# Tuning a minibinder against a DUF192 domain-containing protein

A tryptophan in a loop is the most distinctive residue of this site on the target, a DUF192 domain-containing protein. The site also includes a helical stretch bearing phenylalanine and methionine, and strands carrying histidine and small hydrophobic side chains. Nothing here is measured: every structure and outcome is a prediction.

Target sequence: MKHAHLIHRGERRGVKVEVANTPFERMRGLLGRAGLDTDRALWLEACNAVHTFGMRFPIDVVFIDRRGCVLSVHYNVARARMLVCWRARSTLEMRAHAAQAWCIEVGDMLEWSASS

Starting binder, 85 residues: MFPIKIVEKLANHDSPRVRSVAKEFLELYEAIENGEPEDEILKKFDSLYRKIDKFLDESDDEDEKKKLSLLRFFLRILYWWYTMN

Here is the predicted structure of the unmutated complex.
Amino acid sequence: MKHAHLIHRGERRGVKVEVANTPFERMRGLLGRAGLDTDRALWLEACNAVHTFGMRFPIDVVFIDRRGCVLSVHYNVARARMLVCWRARSTLEMRAHAAQAWCIEVGDMLEWSASS
Amino acid sequence: MFPIKIVEKLANHDSPRVRSVAKEFLELYEAIENGEPEDEILKKFDSLYRKIDKFLDESDDEDEKKKLSLLRFFLRILYWWYTMN
């Protein structure tokens, strides 16, 4: 996966982002992981729906439009759920409660910047 | 349980792109049930996922885009089912 940093409201935050590039990375998501640190996130490009089947921990889900604008934030999503946001072009997945901890809100601008 | 009946319905959709993807999805589902080799199955997953992304980029029709997005999401669920079982 590509490694990047989260840009939130035009500012680099201390959130390290893994960007899913290949079809297999996008299909796998967080499956098989035991957890996710609060300062780490998964960014899924070309993603407007999320499932939590087989997940080992709850997550926060952020749906993001073509412009990088947060469309919705779903907190503490339990296992065996499905979420859809038809307007979304990307999805950010975080440890449960991390979206609140980093003050990510509807209407915010989110981007990622590749680590060099 | 995978909602294969929804995919079967989409294989008769008015859109040629939706039909093509849905039919290929059903072929993949059958290949998994028939126990075809894992490397061949994974190639089919990759190919179909890329096809859906390409069709979504090309489409200007909102209903077509919704159905293609649904098929892409279902493919992601099928991948979970295949790799975790």

The binder meets the target with helices 3 and 4. Each candidate is made from the best design so far and compared with it, and all mutations are in the binder.

## 1. p.Arg76Gln

Binder Arg76, in helix 4, hydrogen-bonds to the backbone of target Arg26 and Ala49, rests on Met27 and forms a salt bridge with Glu93. The variant's predicted grip on the target is far looser than before.

No reliable binding pose emerges. Glutamine is shorter and uncharged, so it probably cannot maintain that network, and nothing in this background seems to compensate. The starting design stays.

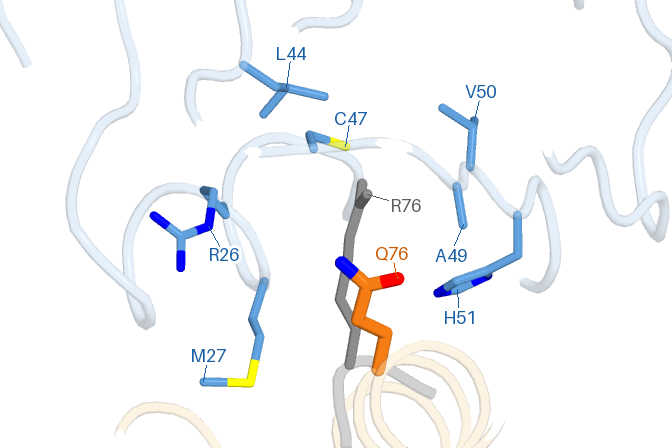
The p.Arg76Gln mutation near target Arg26, Met27 and Ala49, with the old side chain gray, the new one orange and target residues blue. Here and below, any dashes link polar atoms that lie close in one sampled model; only those that persist from model to model count as bonds in the text.

## 2. p.Leu56Glu/p.Lys65Met/p.Arg76Gln

The same Arg76 mutation now comes with changes at binder Leu56 (helix 3) and Lys65 (helix 4), neither of which touches the target consistently. This variant is predicted to perform better than the best design so far.

Glu56 grazes target Asn48, Met65 has no stable contact, and Gln76 brushes Met27, Ala49 and His51. Such light contacts do not explain the gain. All three mutations make the binder less positive, which may suit an arginine-rich target, but none can be credited individually. All three are carried forward.

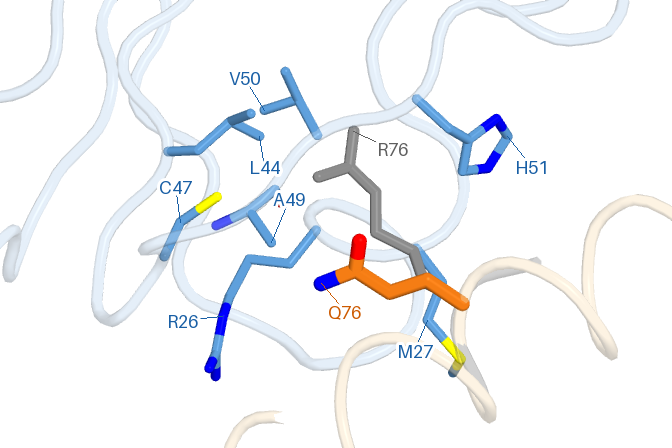
The p.Arg76Gln mutation of this candidate beside target Met27, Ala49 and His51.

## 3. p.Leu42Ile/p.Lys66Trp/p.Ser69Gln

Binder Leu42, in helix 3, lies against target Phe24. In helix 4, Lys66 rests on target Trp86 and Ser69 hydrogen-bonds to Asn48. The model suggests that this combination severely hinders recognition of the target.

The complex has no dependable pose. Larger side chains at 66 and 69 could crowd the target's loops, and isoleucine could fit Phe24 differently, but the effects cannot be separated. The set is dropped.

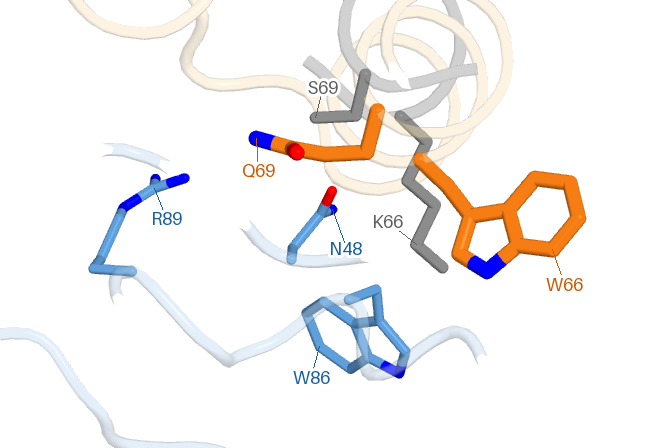
The p.Lys66Trp and p.Ser69Gln mutations near target Asn48, Trp86 and Arg89.

## 4. p.Tyr79Phe

Binder Tyr79, in helix 4, leans on target Phe24 and Met27. The thing to know about removing its hydroxyl is that the predicted interaction stays about the same.

Phe79 keeps those partners and also touches Arg28, which suggests that the ring does the work. Tyrosine is retained.

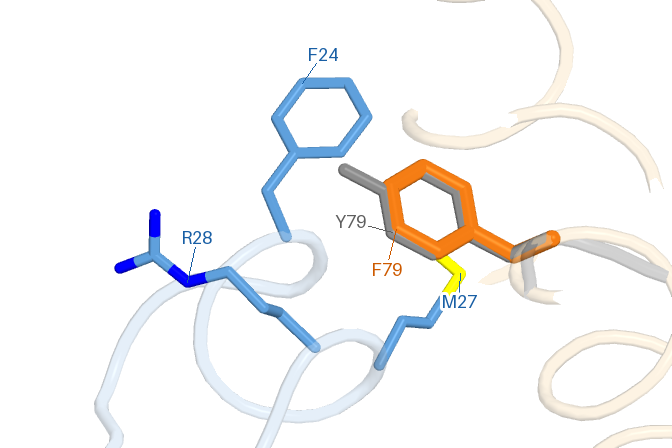
The p.Tyr79Phe mutation beside target Phe24, Met27 and Arg28.

## 5. p.Gln76Leu

Binder Gln76 makes only glancing contact with target Met27, Ala49 and His51. In the prediction, leucine here appears highly detrimental to binding.

The model cannot place the variant with confidence. The original arginine found backbone hydrogen-bond partners here, and a leucine might bury those groups without satisfying them. Gln76 stays.

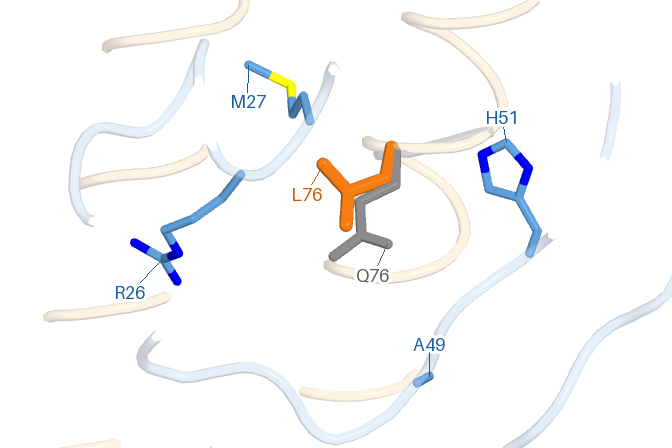
The p.Gln76Leu mutation, overlaid on the earlier design's pose, near target Arg26, Met27, Ala49 and His51.

## 6. p.Arg72Tyr

Binder Arg72, in helix 4, sits close to the like charge of target Arg26. Relative to the best design so far, tyrosine is predicted to strongly disfavor complex formation.

No convincing pose is found. The mutation removes a possible repulsion, but a rigid ring may be too bulky beside the target loop running from Ala46 to Asn48. It is discarded.

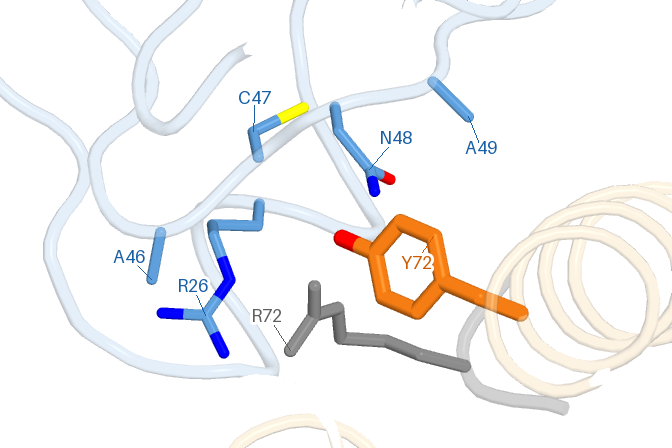
The p.Arg72Tyr mutation near target Arg26, Ala46 and Asn48.

## 7. p.Asp53Thr

Binder Asp53, in helix 3, forms a salt bridge with target Arg26. With threonine, the computed grip on the target is much looser.

The binding pose becomes uncertain. In this background the aspartate may offset the neighboring positive charges of target Arg26 and binder Arg72. Threonine is also a poor helix former, which could contribute. Asp53 is kept.

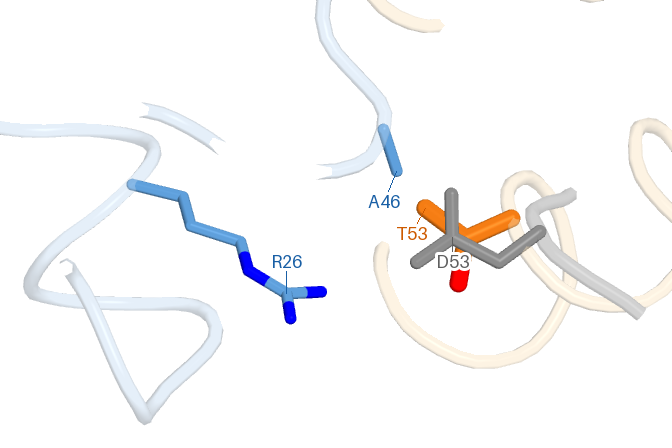
The p.Asp53Thr mutation beside target Arg26 and Ala46.

## 8. p.Trp80Tyr

Binder Trp80, near the end of helix 4, packs against target Leu31, His51 and Phe53. The tyrosine variant is expected to outperform the best design so far.

Tyr80 contacts His51, Phe53 and Gly54, while the Leu31 contact drops out and binder Ile77 loses touch with Phe53. The smaller ring may settle more easily against this loop, though the contacts alone show no clear advantage. Tyr80 is carried forward.

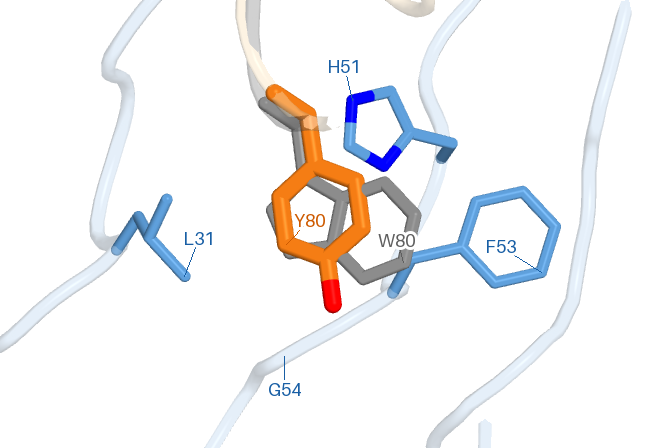
The p.Trp80Tyr mutation among target Leu31, His51, Phe53 and Gly54.

## 9. p.Phe73Leu

Binder Phe73, in the middle of helix 4, covers the strand residues Ala49, Val50, His51 and Met82 of the target. The model suggests that leucine enhances recognition.

Leu73 touches the same residues, and the gains come nearby: binder Arg72 hydrogen-bonds to target Asn48, and binder Ile77 reaches Phe53 and Met82. A smaller hydrophobic side chain probably lets the helix seat better on the strands. Leu73 is adopted.

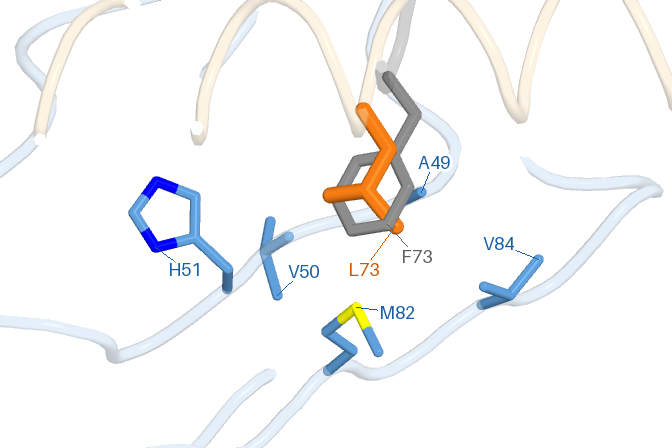
The p.Phe73Leu mutation against target Ala49, Val50, His51 and Met82.

## 10. p.Tyr79Phe

In the updated design, binder Tyr79 contacts target Phe24, Met27 and Arg28. Swapping it for phenylalanine leaves the modelled interaction essentially alone.

Phe79 has the same partners, so the hydroxyl again looks dispensable. The design keeps Tyr79.

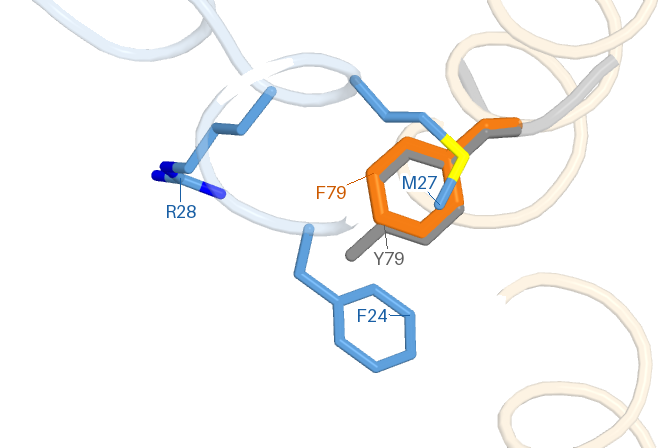
The p.Tyr79Phe mutation next to target Phe24, Met27 and Arg28.

## 11. p.Lys66Phe

Binder Lys66 lies against the ring of target Trp86. Phenylalanine in its place appears very detrimental to predicted binding.

Phe66 touches both Val84 and Trp86. Binder Glu62 and Met65 also meet Trp86, and Glu56 hydrogen-bonds to Asn48, while Ser69 loses its Trp86 contact. Despite looking richer, this interface fares worse, and the contacts do not say why. Lysine's flexible chain and charged tip may suit an indole better than another ring does. Lys66 stays.

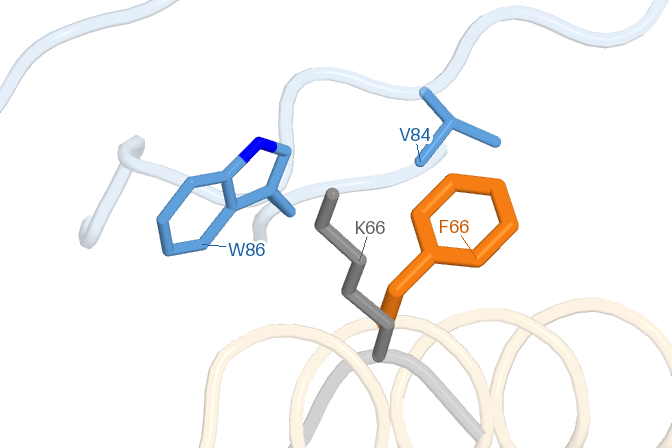
The p.Lys66Phe mutation beside target Val84 and Trp86.

## 12. p.Arg50Lys/p.Leu73Phe/p.Gln76Asn

Binder Arg50, in helix 3, rests on target Pro23. Binder Leu73 covers Ala49, Val50, His51 and Met82, and Gln76 touches Met27. Together, these mutations are predicted to disfavor complex formation by a wide margin.

There is no trustworthy pose to inspect. Restoring Phe73 undoes an earlier gain and asparagine shortens the reach at 76, but this candidate isolates neither change, nor the one at 50. None is kept.

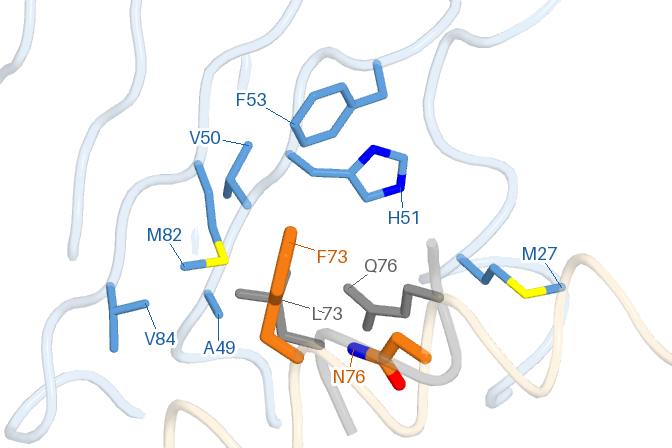
The p.Leu73Phe and p.Gln76Asn mutations near target Met27, Ala49, His51 and Met82.

## 13. p.Arg72Gln

Binder Arg72 now hydrogen-bonds to target Asn48 while remaining near the positive Arg26. The glutamine variant's predicted grip is tighter than before.

Gln72 hydrogen-bonds to both the side chain and the backbone of Asn48. Binder Glu56 also bonds to Asn48, Tyr49 bonds to the backbone of target Ala46, and Asp53 packs against Ala46. In exchange, binder Asp53 loses its salt bridge to Arg26, Ser69 its bond to Asn48, and Leu73 its contact with Val50.

Glutamine probably succeeds by removing the repulsion while staying slim and polar, whereas tyrosine added a bulky ring. The Asp53 salt bridge is evidently not essential in this setting. Gln72 is carried forward.

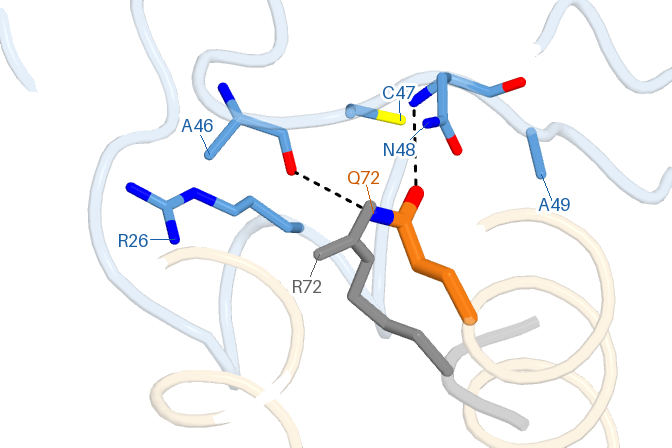
The p.Arg72Gln mutation near target Arg26, Ala46 and Asn48.

## 14. p.Leu73Ile

Binder Leu73 now sits on target Ala49, Met82 and Val84. The isoleucine variant is predicted to perform worse than the best design so far.

Ile73 adds Val50 and His51 to those partners, but binder Leu75 loses contact with target Met27. Branching close to the backbone may nudge the helix out of position, so shape seems to matter as well as size. Leu73 stays.

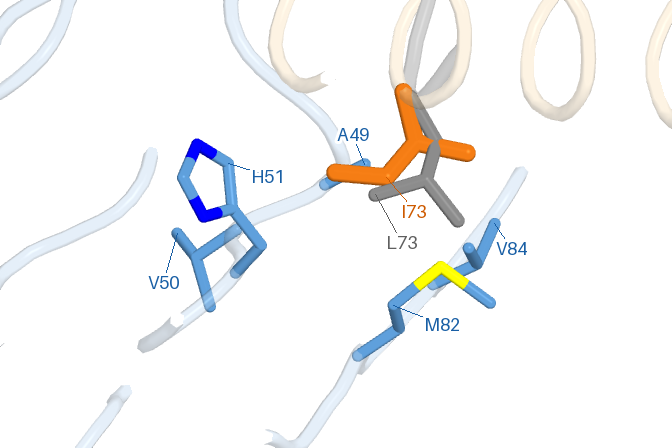
The p.Leu73Ile mutation among target Ala49, Val50, His51, Met82 and Val84.

## 15. p.Lys66Leu

Binder Lys66 still rests on target Trp86. The model suggests that leucine greatly hinders recognition of the target.

No well-defined pose results. With phenylalanine also faring badly, hydrophobicity alone seems insufficient here, and lysine's amine may matter for a cation–π interaction or for solvation. Lysine is retained.

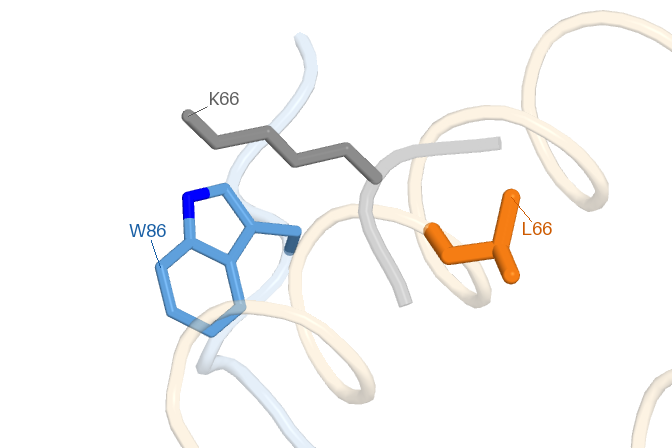
The p.Lys66Leu mutation, overlaid on the earlier design's pose, beside target Trp86.

## 16. p.Tyr79Phe

With Gln72 in place, binder Tyr79 lies against target Phe24 and Met27. Phenylalanine appears inconsequential for computed binding.

Its ring keeps those contacts, and binder Asp46 picks up one with target Pro23. The two aromatics seem interchangeable in every background tried, and Tyr79 remains.

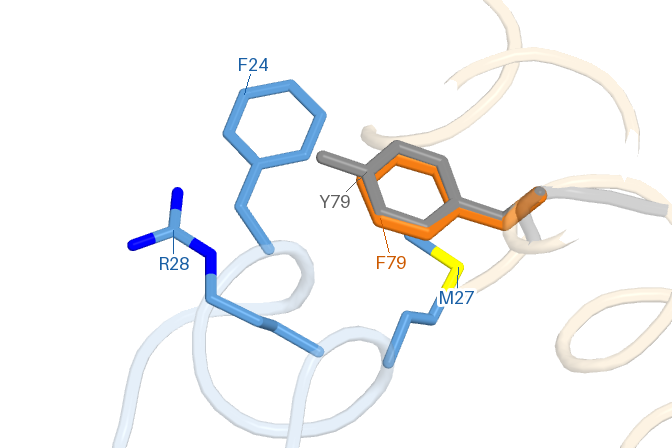
The p.Tyr79Phe mutation facing target Phe24, Met27 and Arg28.

## 17. p.Tyr49Phe/p.Ser59Gly/p.Lys66Arg

Binder Tyr49, in helix 3, packs against target Pro23, Arg26 and Met27 and hydrogen-bonds to the backbone of Ala46. Binder Ser59, in a loop, has no lasting contact, and Lys66 lies on target Trp86. This combination is predicted to strongly disfavor complex formation.

Phe49 keeps Pro23 and Met27 but loses Arg26 and the hydrogen bond. Gly59 just brushes target Arg66, and the binder's new Arg66 stays on Trp86. Binder Asp53 regains its salt bridge, while Phe45 and Leu75 both lose target Met27. The missing hydroxyl is a plausible cause, but a floppier loop or the larger cation could also be responsible. The set is dropped.

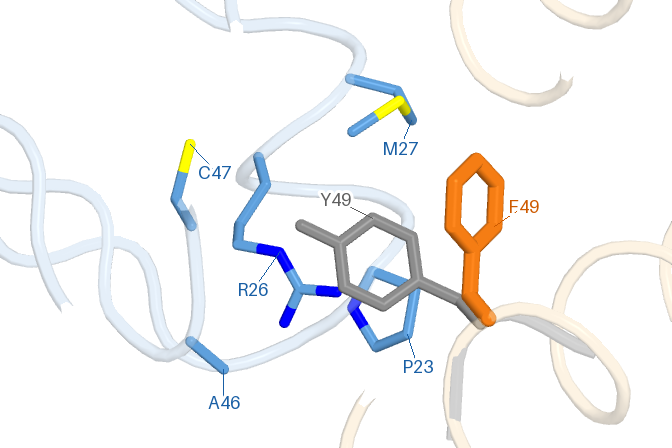
The p.Tyr49Phe mutation near target Pro23, Arg26, Met27 and Ala46.

## 18. p.Val21Ala

Binder Val21, in helix 2, makes no persistent contact with the target. With alanine, the predicted grip is about as tight as before.

Ala21 has no steady contact either, as expected away from the interface. Val21 is kept.

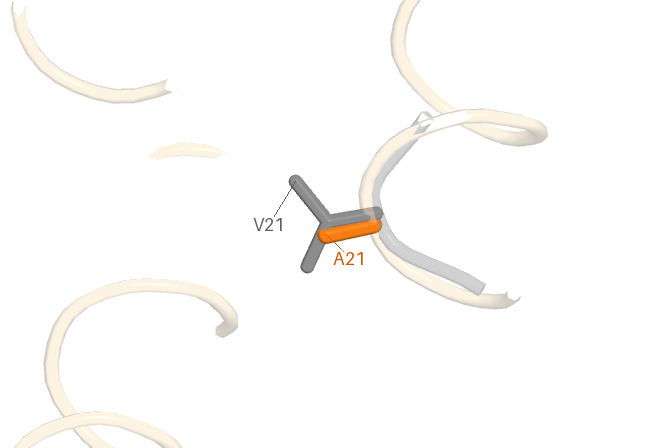
The p.Val21Ala mutation, with no target residue close enough to be drawn.

## The resulting design

The best design overall is candidate 13, carrying p.Leu56Glu/p.Lys65Met/p.Arg72Gln/p.Phe73Leu/p.Arg76Gln/p.Trp80Tyr. It is predicted to bind far better than the start, with a confidently modelled interface.

Final sequence: MFPIKIVEKLANHDSPRVRSVAKEFLELYEAIENGEPEDEILKKFDSLYRKIDKFEDESDDEDEMKKLSLLQLFLQILYYWYTMN

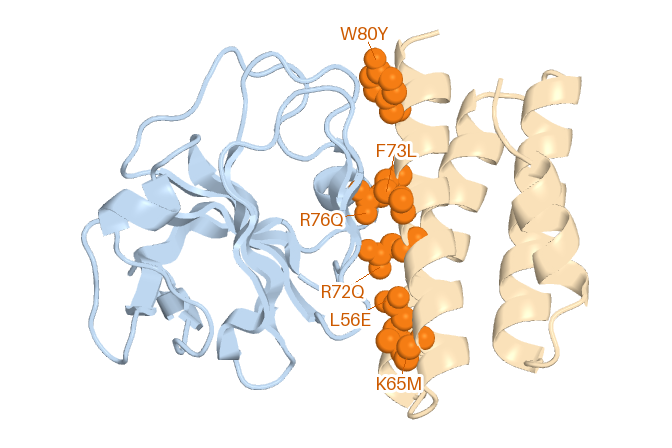
The final complex, with the target pale blue, the binder pale orange and side chains that differ from the start as orange spheres.

## What this target wants from a binder

The predictions favor hydrophobic coverage of the target's helix and strands. Binder Leu42, Phe45, Tyr49, Leu75 and Tyr79 cover target Pro23, Phe24 and Met27, and either tyrosine or phenylalanine serves at 79. Binder Leu73, Ile77 and Tyr80 cover Ala49, His51, Phe53, Met82 and Val84. Leucine is preferred over phenylalanine or isoleucine at 73, and tyrosine over tryptophan at 80.

Around target Ala46 to Ala49, the predictions favor hydrogen-bonding side chains: binder Gln72, Tyr49, Glu56 and Gln76. The last of these bonds to the Ala49 backbone in the final model, but glutamine replaces arginine there successfully only alongside the mutations at 56 and 65. Binder Glu56 and Asp57 pair with target Arg89 and Arg66, respectively, and aspartate is preferred over threonine at 53. At target Trp86, lysine is the favored residue at binder position 66, flanked by Glu62, Met65 and Ser69.

The predictions argue against phenylalanine or leucine at 66, leucine at 76, and a positive charge or bulky ring at 72. They also caution against judging a mutation by its added contacts, since the favored residue is sometimes the one that touches less.